Substitutions in a minibinder against a bacterial glyoxalase

Target, a bacterial glyoxalase: MRIGFVRVFVSDFKKSIEFYTRTLGMELDYTDGCYWAQFKSGDDVSLAIESCEPARMEEGSKLVGRFVGVTLLVEDISKTYTQLCDKQVEFTGPPEKQSWGGTLAHFKDPSGNVLTIMESKS

Starting binder: GLDLRELADYNGYDFVIARWYDDDDPDFNHYVLVRFDENGRPSVISLSEDKDEIIKEAKKYGDVDIKILN

Modelled complex:
Amino acid sequence: MRIGFVRVFVSDFKKSIEFYTRTLGMELDYTDGCYWAQFKSGDDVSLAIESCEPARMEEGSKLVGRFVGVTLLVEDISKTYTQLCDKQVEFTGPPEKQSWGGTLAHFKDPSGNVLTIMESKS
Amino acid sequence: GLDLRELADYNGYDFVIARWYDDDDPDFNHYVLVRFDENGRPSVISLSEDKDEIIKEAKKYGDVDIKILN
């Protein structure tokens, strides 16, 4: 067995595909209807956004707007932070160096999900 | 919807511009900017409700061959 997807649940699929594609610059390589989109990550593991159907809103609402544990690696976190702030992305704070050595910042998607960028210089 | 597999035959172009729409939701209607990897596999690198914005975005890559689908 291997990891195939990390699923992020969203409340507004239209705003979300615009955010993940245009704002974050992720490349979309598969869709199913207007409720599922997969973004390539350079590896076998894909990030997917999944819309909650209205009939399942109560269960889906508990999965939306959470800290999702997704970390996106970036080459220059200060530059990425500034660029995303200019596009009105909400960060919980500026990039901060952690005790273990990594530099992180956290941001929200249109559904209130919290994702992380981490600096990874090549 | 959008089926990227149907676009693979256009891998001779630098970009394809296609539509992603939902017959049941008229507010869901995008133009998608598609490029191809080394193996001819398509991916969407941008989208907009404004076709002209997507054309301008593709032309930022220089003198490129674009296939526009309706």

All structures here are modeled, and every effect on binding is a prediction rather than a measurement.

1. The first candidate puts tyrosine in place of binder Phe28 and lysine in place of Glu57. Phe28 rests against target Phe13, Lys14, Ile17 and Cys34, while Glu57 forms a salt bridge with target Arg22. The computed result is weaker binding, so the starting design remains the running best. Tyr28 keeps only Lys14 and Cys34, and Lys57 brings positive charge near Arg22, which loses its hydrogen bonds to binder Ser46 and Leu47. Poorer packing, repulsion or both may be responsible.

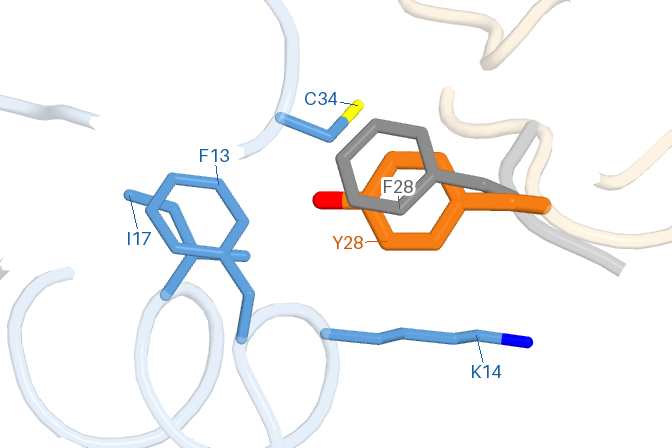
Tyrosine in place of Phe28 near target Phe13, Lys14, Ile17 and Cys34, with the old side chain gray, the new one orange and target residues blue. Here and below, any dashes link polar atoms that lie close in one sampled model; the text follows the consensus of the predictions, so the two can differ.

2. Glutamine is tried in place of binder Arg35, a strand residue paired with target Glu27. The substitution is predicted to destabilize the complex and is dropped. Gln35 hardly reaches Glu27, and a neutral amide cannot form a salt bridge, which probably explains the loss.

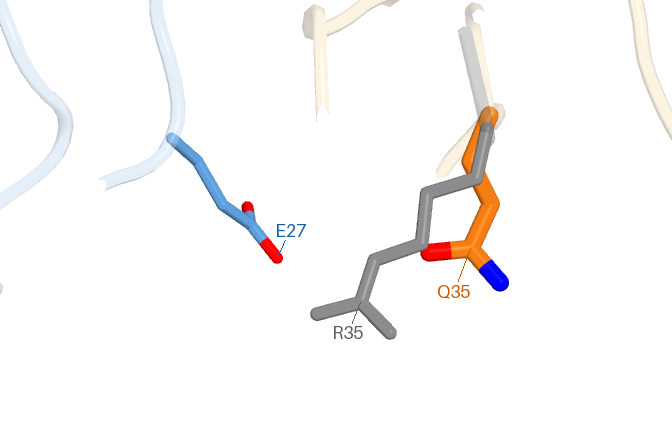
Glutamine in place of Arg35, beside target Glu27.

3. This candidate has glutamate in place of binder Asp22, tyrosine in place of Phe28 and isoleucine in place of Val44. Asp22 touches target Cys34, Phe28 covers the patch around Phe13, and Val44 both packs and shares a backbone hydrogen bond with target Leu28. Together the changes push predicted binding sharply downward, and none is kept. The binder has no reliable placement, so the contacts cannot single out a cause.

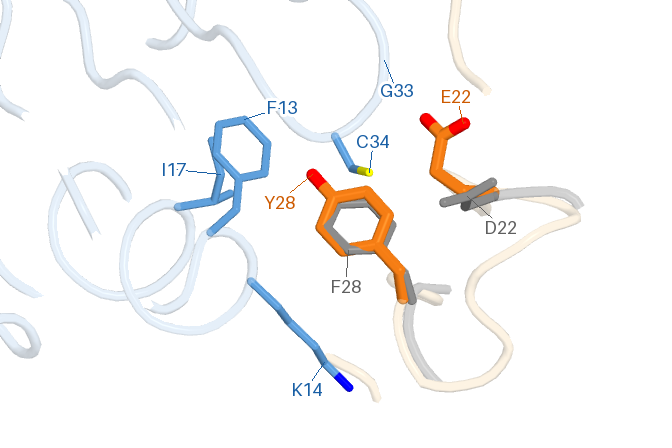
Tyrosine in place of Phe28 and glutamate in place of Asp22, with target Phe13, Lys14, Ile17, Gly33 and Cys34.

4. Histidine goes in place of binder Leu2, a loop residue whose backbone hydrogen-bonds to target Thr31. Placed in the running best, it shifts modeled binding unfavorably and is discarded. His2 makes no lasting contact, and binder Phe28 slips off target Ile17. Since the lost hydrogen bond involves the binder's backbone, the side chain may act indirectly, by changing how the chain end lies.

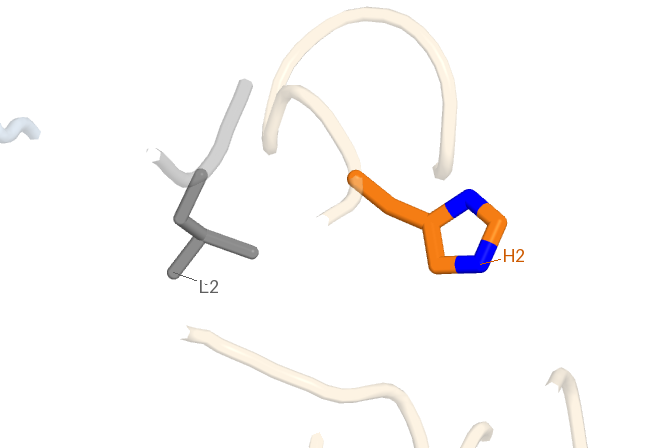
Histidine in place of Leu2, with the old binder laid onto the new pose and no target residue near enough to draw.

5. Next comes aspartate in place of binder Ser46, a strand residue hydrogen-bonded to target Arg22. The computation gives tighter binding, and this candidate becomes the running best. Asp46 forms a salt bridge with Arg22, while binder Glu57 gives up its own. A short carboxylate held on the strand appears to suit the arginine well enough to cover that loss.

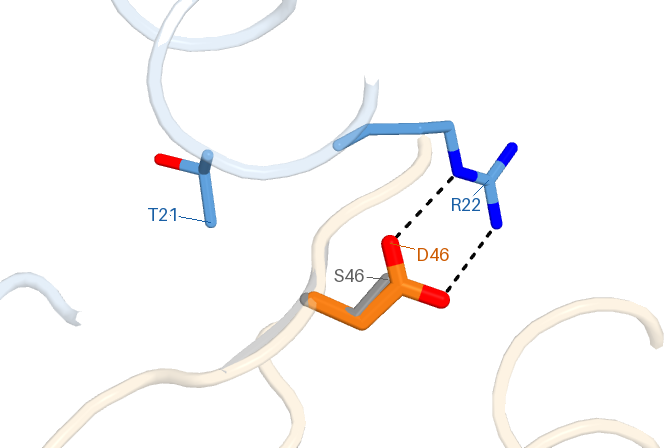
Aspartate in place of Ser46, near target Thr21 and Arg22.

6. Glutamate is tested in place of binder Asp46, now paired with target Arg22. The predicted outcome is a less stable complex, so aspartate stays. Glu46 keeps the salt bridge and also packs against the arginine, so the contacts alone do not explain the decline. The longer side chain may pay more to hold itself in position.

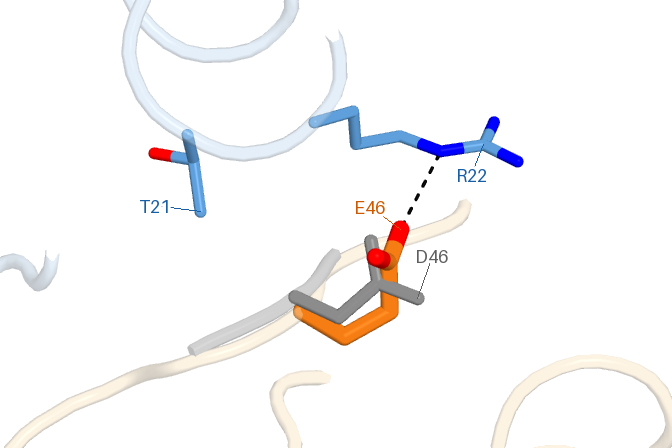
Glutamate in place of Asp46, near target Thr21 and Arg22.

7. This candidate carries alanine in place of binder Leu2 and valine in place of Leu4. Leu2 makes the backbone hydrogen bond to target Thr31, and Leu4, in the first helix, lies against target Leu28 and Asp29. The pair drives predicted binding steeply downward and is set aside. Ala2 retains the hydrogen bond and binder Arg5 gains contact with target Tyr30, but Val4 no longer reaches Leu28. Lost hydrophobic bulk is a plausible cause, though the two substitutions cannot be separated.

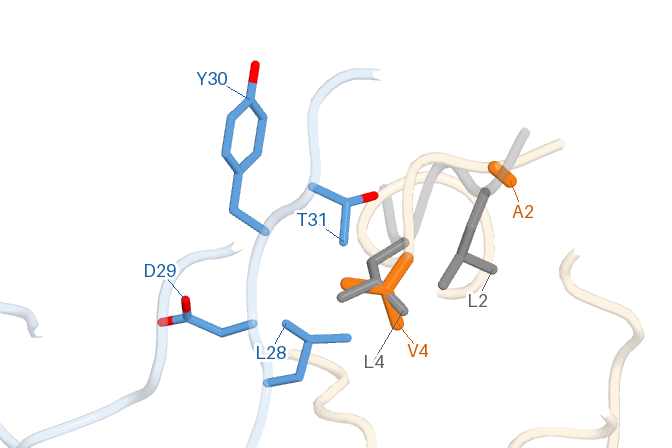
Valine in place of Leu4 and alanine in place of Leu2, along target Leu28, Asp29, Tyr30 and Thr31.

8. The binder receives serine in place of Phe28, glutamine in place of Glu49 and aspartate in place of Glu53. Phe28 covers the target's Phe13 patch, Glu49 pairs with target Lys14 while lying near the like charge of Glu18, and Glu53 pairs with target Arg22. In the running best, these changes shift modeled binding very unfavorably and are not retained. Asp53 preserves its salt bridge, but Ser28 only grazes Lys14 and Gln49 loses steady contact. Hydrogen bonds from binder Asp27 to Lys14 and from His30 to Glu18 also disappear. Removing an aromatic ring and a charge together probably loosens the hold on this target helix.

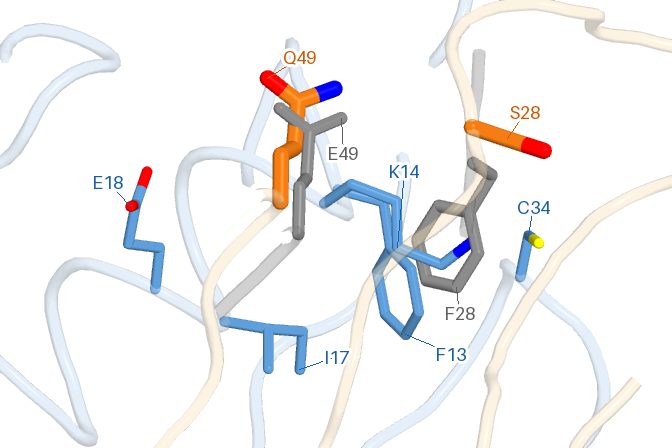
Serine in place of Phe28 and glutamine in place of Glu49, with target Phe13, Lys14, Ile17, Glu18 and Cys34.

9. Here the binder has histidine in place of Phe28, asparagine in place of Val44 and leucine in place of Ile54. Phe28 and Val44 pack against the target's Phe13 patch and Leu28 respectively, while Ile54 only brushes target Arg22. Computed binding is far weaker, and the running best stands. No dependable pose emerges. Polar groups on nonpolar surfaces may be the trouble, but no single substitution can be blamed.

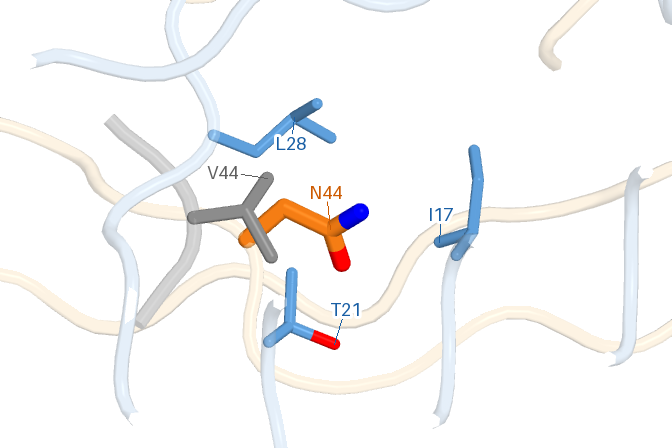
Asparagine in place of Val44, near target Ile17, Thr21 and Leu28.

10. Two binder loops change, with leucine in place of Asp27 and lysine in place of Glu49. Both original residues engage target Lys14, Asp27 through a backbone hydrogen bond and Glu49 through a salt bridge. The pair is predicted to destabilize the complex severely and is dropped. The binder's position becomes uncertain, leaving no new contacts to interpret. Exchanging two acids for a hydrocarbon and a positive charge plausibly makes a poor setting for Lys14.

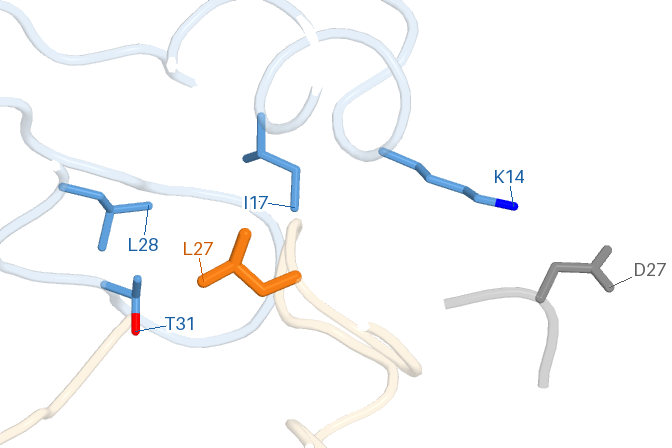
Leucine in place of Asp27, with the variant laid onto the earlier design's pose beside target Lys14, Ile17, Leu28 and Thr31.

11. This candidate combines serine in place of binder Asp46, methionine in place of Leu47 and leucine in place of Ile54. Asp46 pairs with target Arg22, which Ile54 scarcely touches. Leu47 packs against target Ile17, Glu18 and Thr21, and its backbone hydrogen-bonds to Arg22. The combination sends predicted binding far downward and is abandoned. There is no trustworthy pose to inspect. Serine undoes the earlier gain, but the starting design docks with Ser46, so the other changes probably contribute.

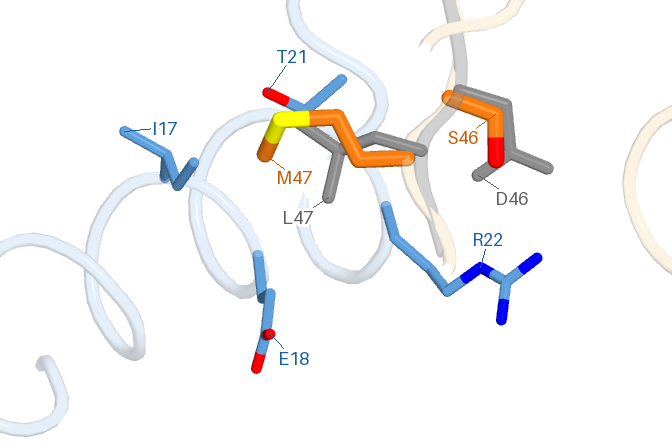
Methionine in place of Leu47 and serine in place of Asp46, with the variant laid onto the earlier design's pose beside target Ile17, Glu18, Thr21 and Arg22.

12. The binder takes phenylalanine in place of Leu4 and glutamate in place of Asp22. Leu4 touches target Leu28 and Asp29, and Asp22 touches target Cys34. Added to the running best, the pair shifts modeled binding favorably, and both are carried forward. Phe4 extends its packing to target Tyr30, and Glu22 reaches Gly33 as well as Cys34. The wider coverage seems to outweigh the loss of the hydrogen bond between binder Leu2 and target Thr31, though neither substitution can be credited alone.

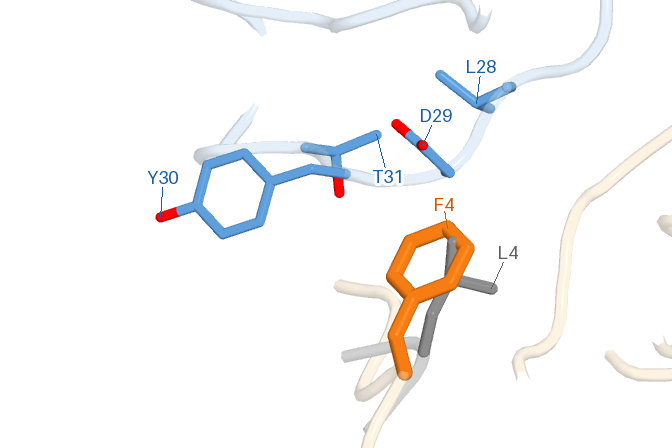
Phenylalanine in place of Leu4, along target Leu28, Asp29, Tyr30 and Thr31.

13. Histidine is tried in place of binder Leu47, which sits against target Ile17, Glu18 and Thr21. The computed result is much weaker binding, so leucine stays. His47 gains a hydrogen bond to Thr21 and keeps the backbone bond to Arg22, yet binder His30 loses hold of Glu18 and Phe28 leaves Ile17. The rigid, polar ring probably fits less well than leucine and unsettles its neighbors.

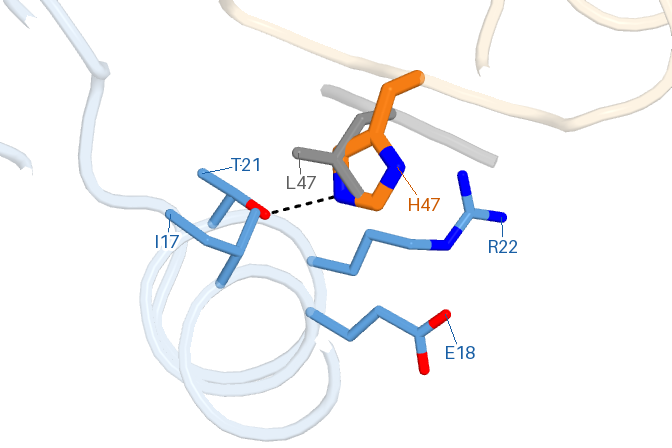
Histidine in place of Leu47, with target Ile17, Glu18, Thr21 and Arg22.

14. This candidate has lysine in place of binder Arg35, asparagine in place of Lys60 and aspartate in place of Asn70. Arg35 pairs with target Glu27, while the other two have no lasting target contact. The set is predicted to stabilize the complex and becomes the running best. Lys35 preserves the salt bridge that glutamine could not make, and Asn60 and Asp70 remain out of steady contact. The contacts neither explain the gain nor show which substitution provides it.

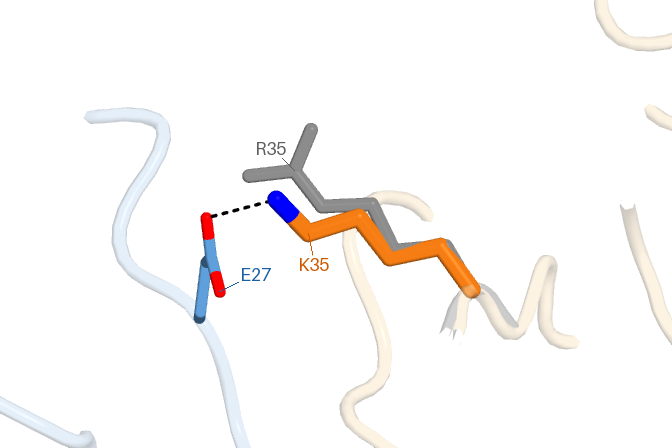
Lysine in place of Arg35, beside target Glu27.

15. Aspartate goes in place of binder Glu38, a loop residue with no regular partner on the target. Predicted binding hardly moves, and the running best is retained. Asp38 likewise finds no partner, so shortening the acid probably changes little that the target senses.

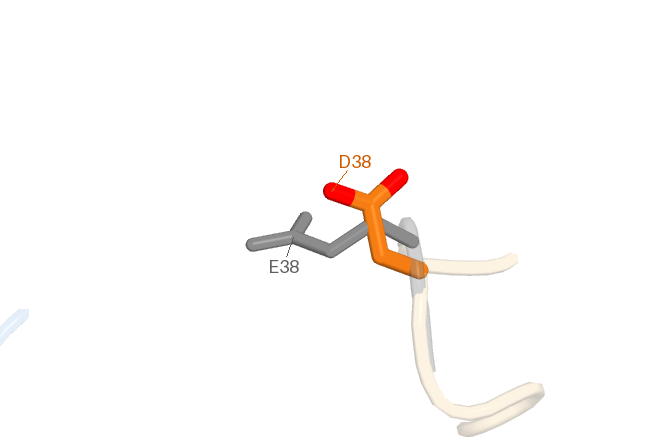
Aspartate in place of Glu38, with no target residue near enough to draw.

16. Lysine is tested in place of binder Arg41, a strand residue without steady target contact. Placed in the running best, it leaves modeled binding about where it was and is not adopted. Lys41 forms a salt bridge with target Asp29, while the one between binder Asp37 and target Lys40 disappears. The gain and loss may simply cancel.

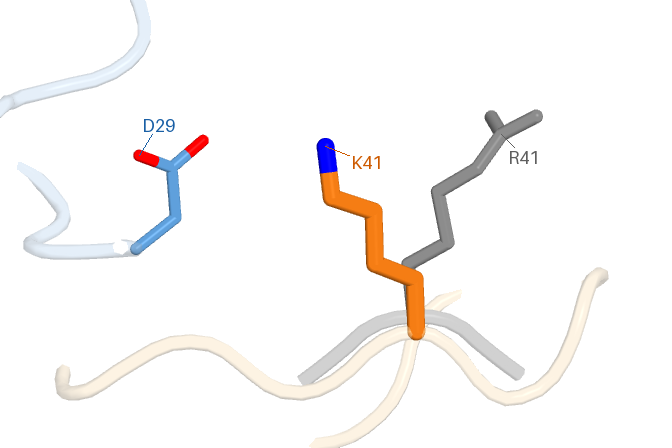
Lysine in place of Arg41, beside target Asp29.

The overall best is candidate 14, which differs from the start by Phe4, Glu22, Lys35, Asp46, Asn60 and Asp70. Its interface is modeled with confidence, and its predicted binding is far better than that of the starting design.

Final binder: GLDFRELADYNGYDFVIARWYEDDDPDFNHYVLVKFDENGRPSVIDLSEDKDEIIKEAKNYGDVDIKILD

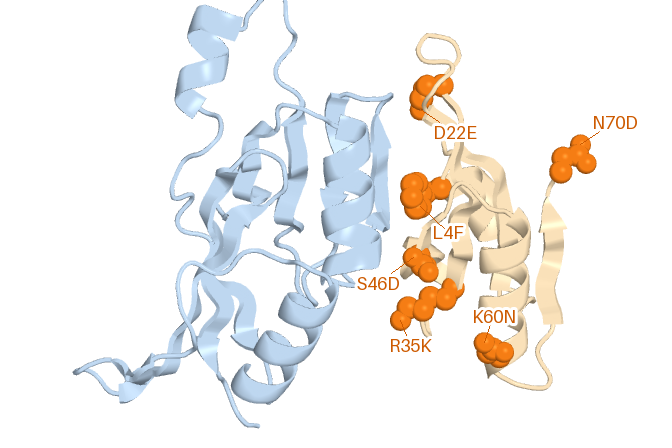
The whole final complex, with the target pale blue, the binder pale orange and the side chains that differ from the start as orange spheres.

Against this target, the predictions favor a nonpolar center bordered by complementary charges. Binder Trp20, Phe28 and Leu47 cover the surface around target Phe13 and Ile17, and Val44 packs against target Leu28 while bonding to its backbone. A large ring at binder position 4 and glutamate at 22, favored as a pair, extend coverage to target Tyr30 and Gly33.

At the border, target Arg22 is best served by aspartate at binder position 46, with Glu53 as a further partner. Target Glu27 calls for a positive side chain at 35. Target Lys14 is held by binder Glu49 and the backbone of Asp27, and target Glu18 by His30. Conservative changes at binder positions 38 and 41 make little predicted difference.

The predictions disfavor histidine at binder position 2 or 47, glutamine at 35 and the longer acid at 46. On the less direct evidence of combined substitutions, they also argue against shrinking Leu4, replacing Phe28 or Val44, and placing positive charge near target Lys14 or Arg22. A new hydrogen bond or salt bridge needs to be weighed against the contacts it displaces.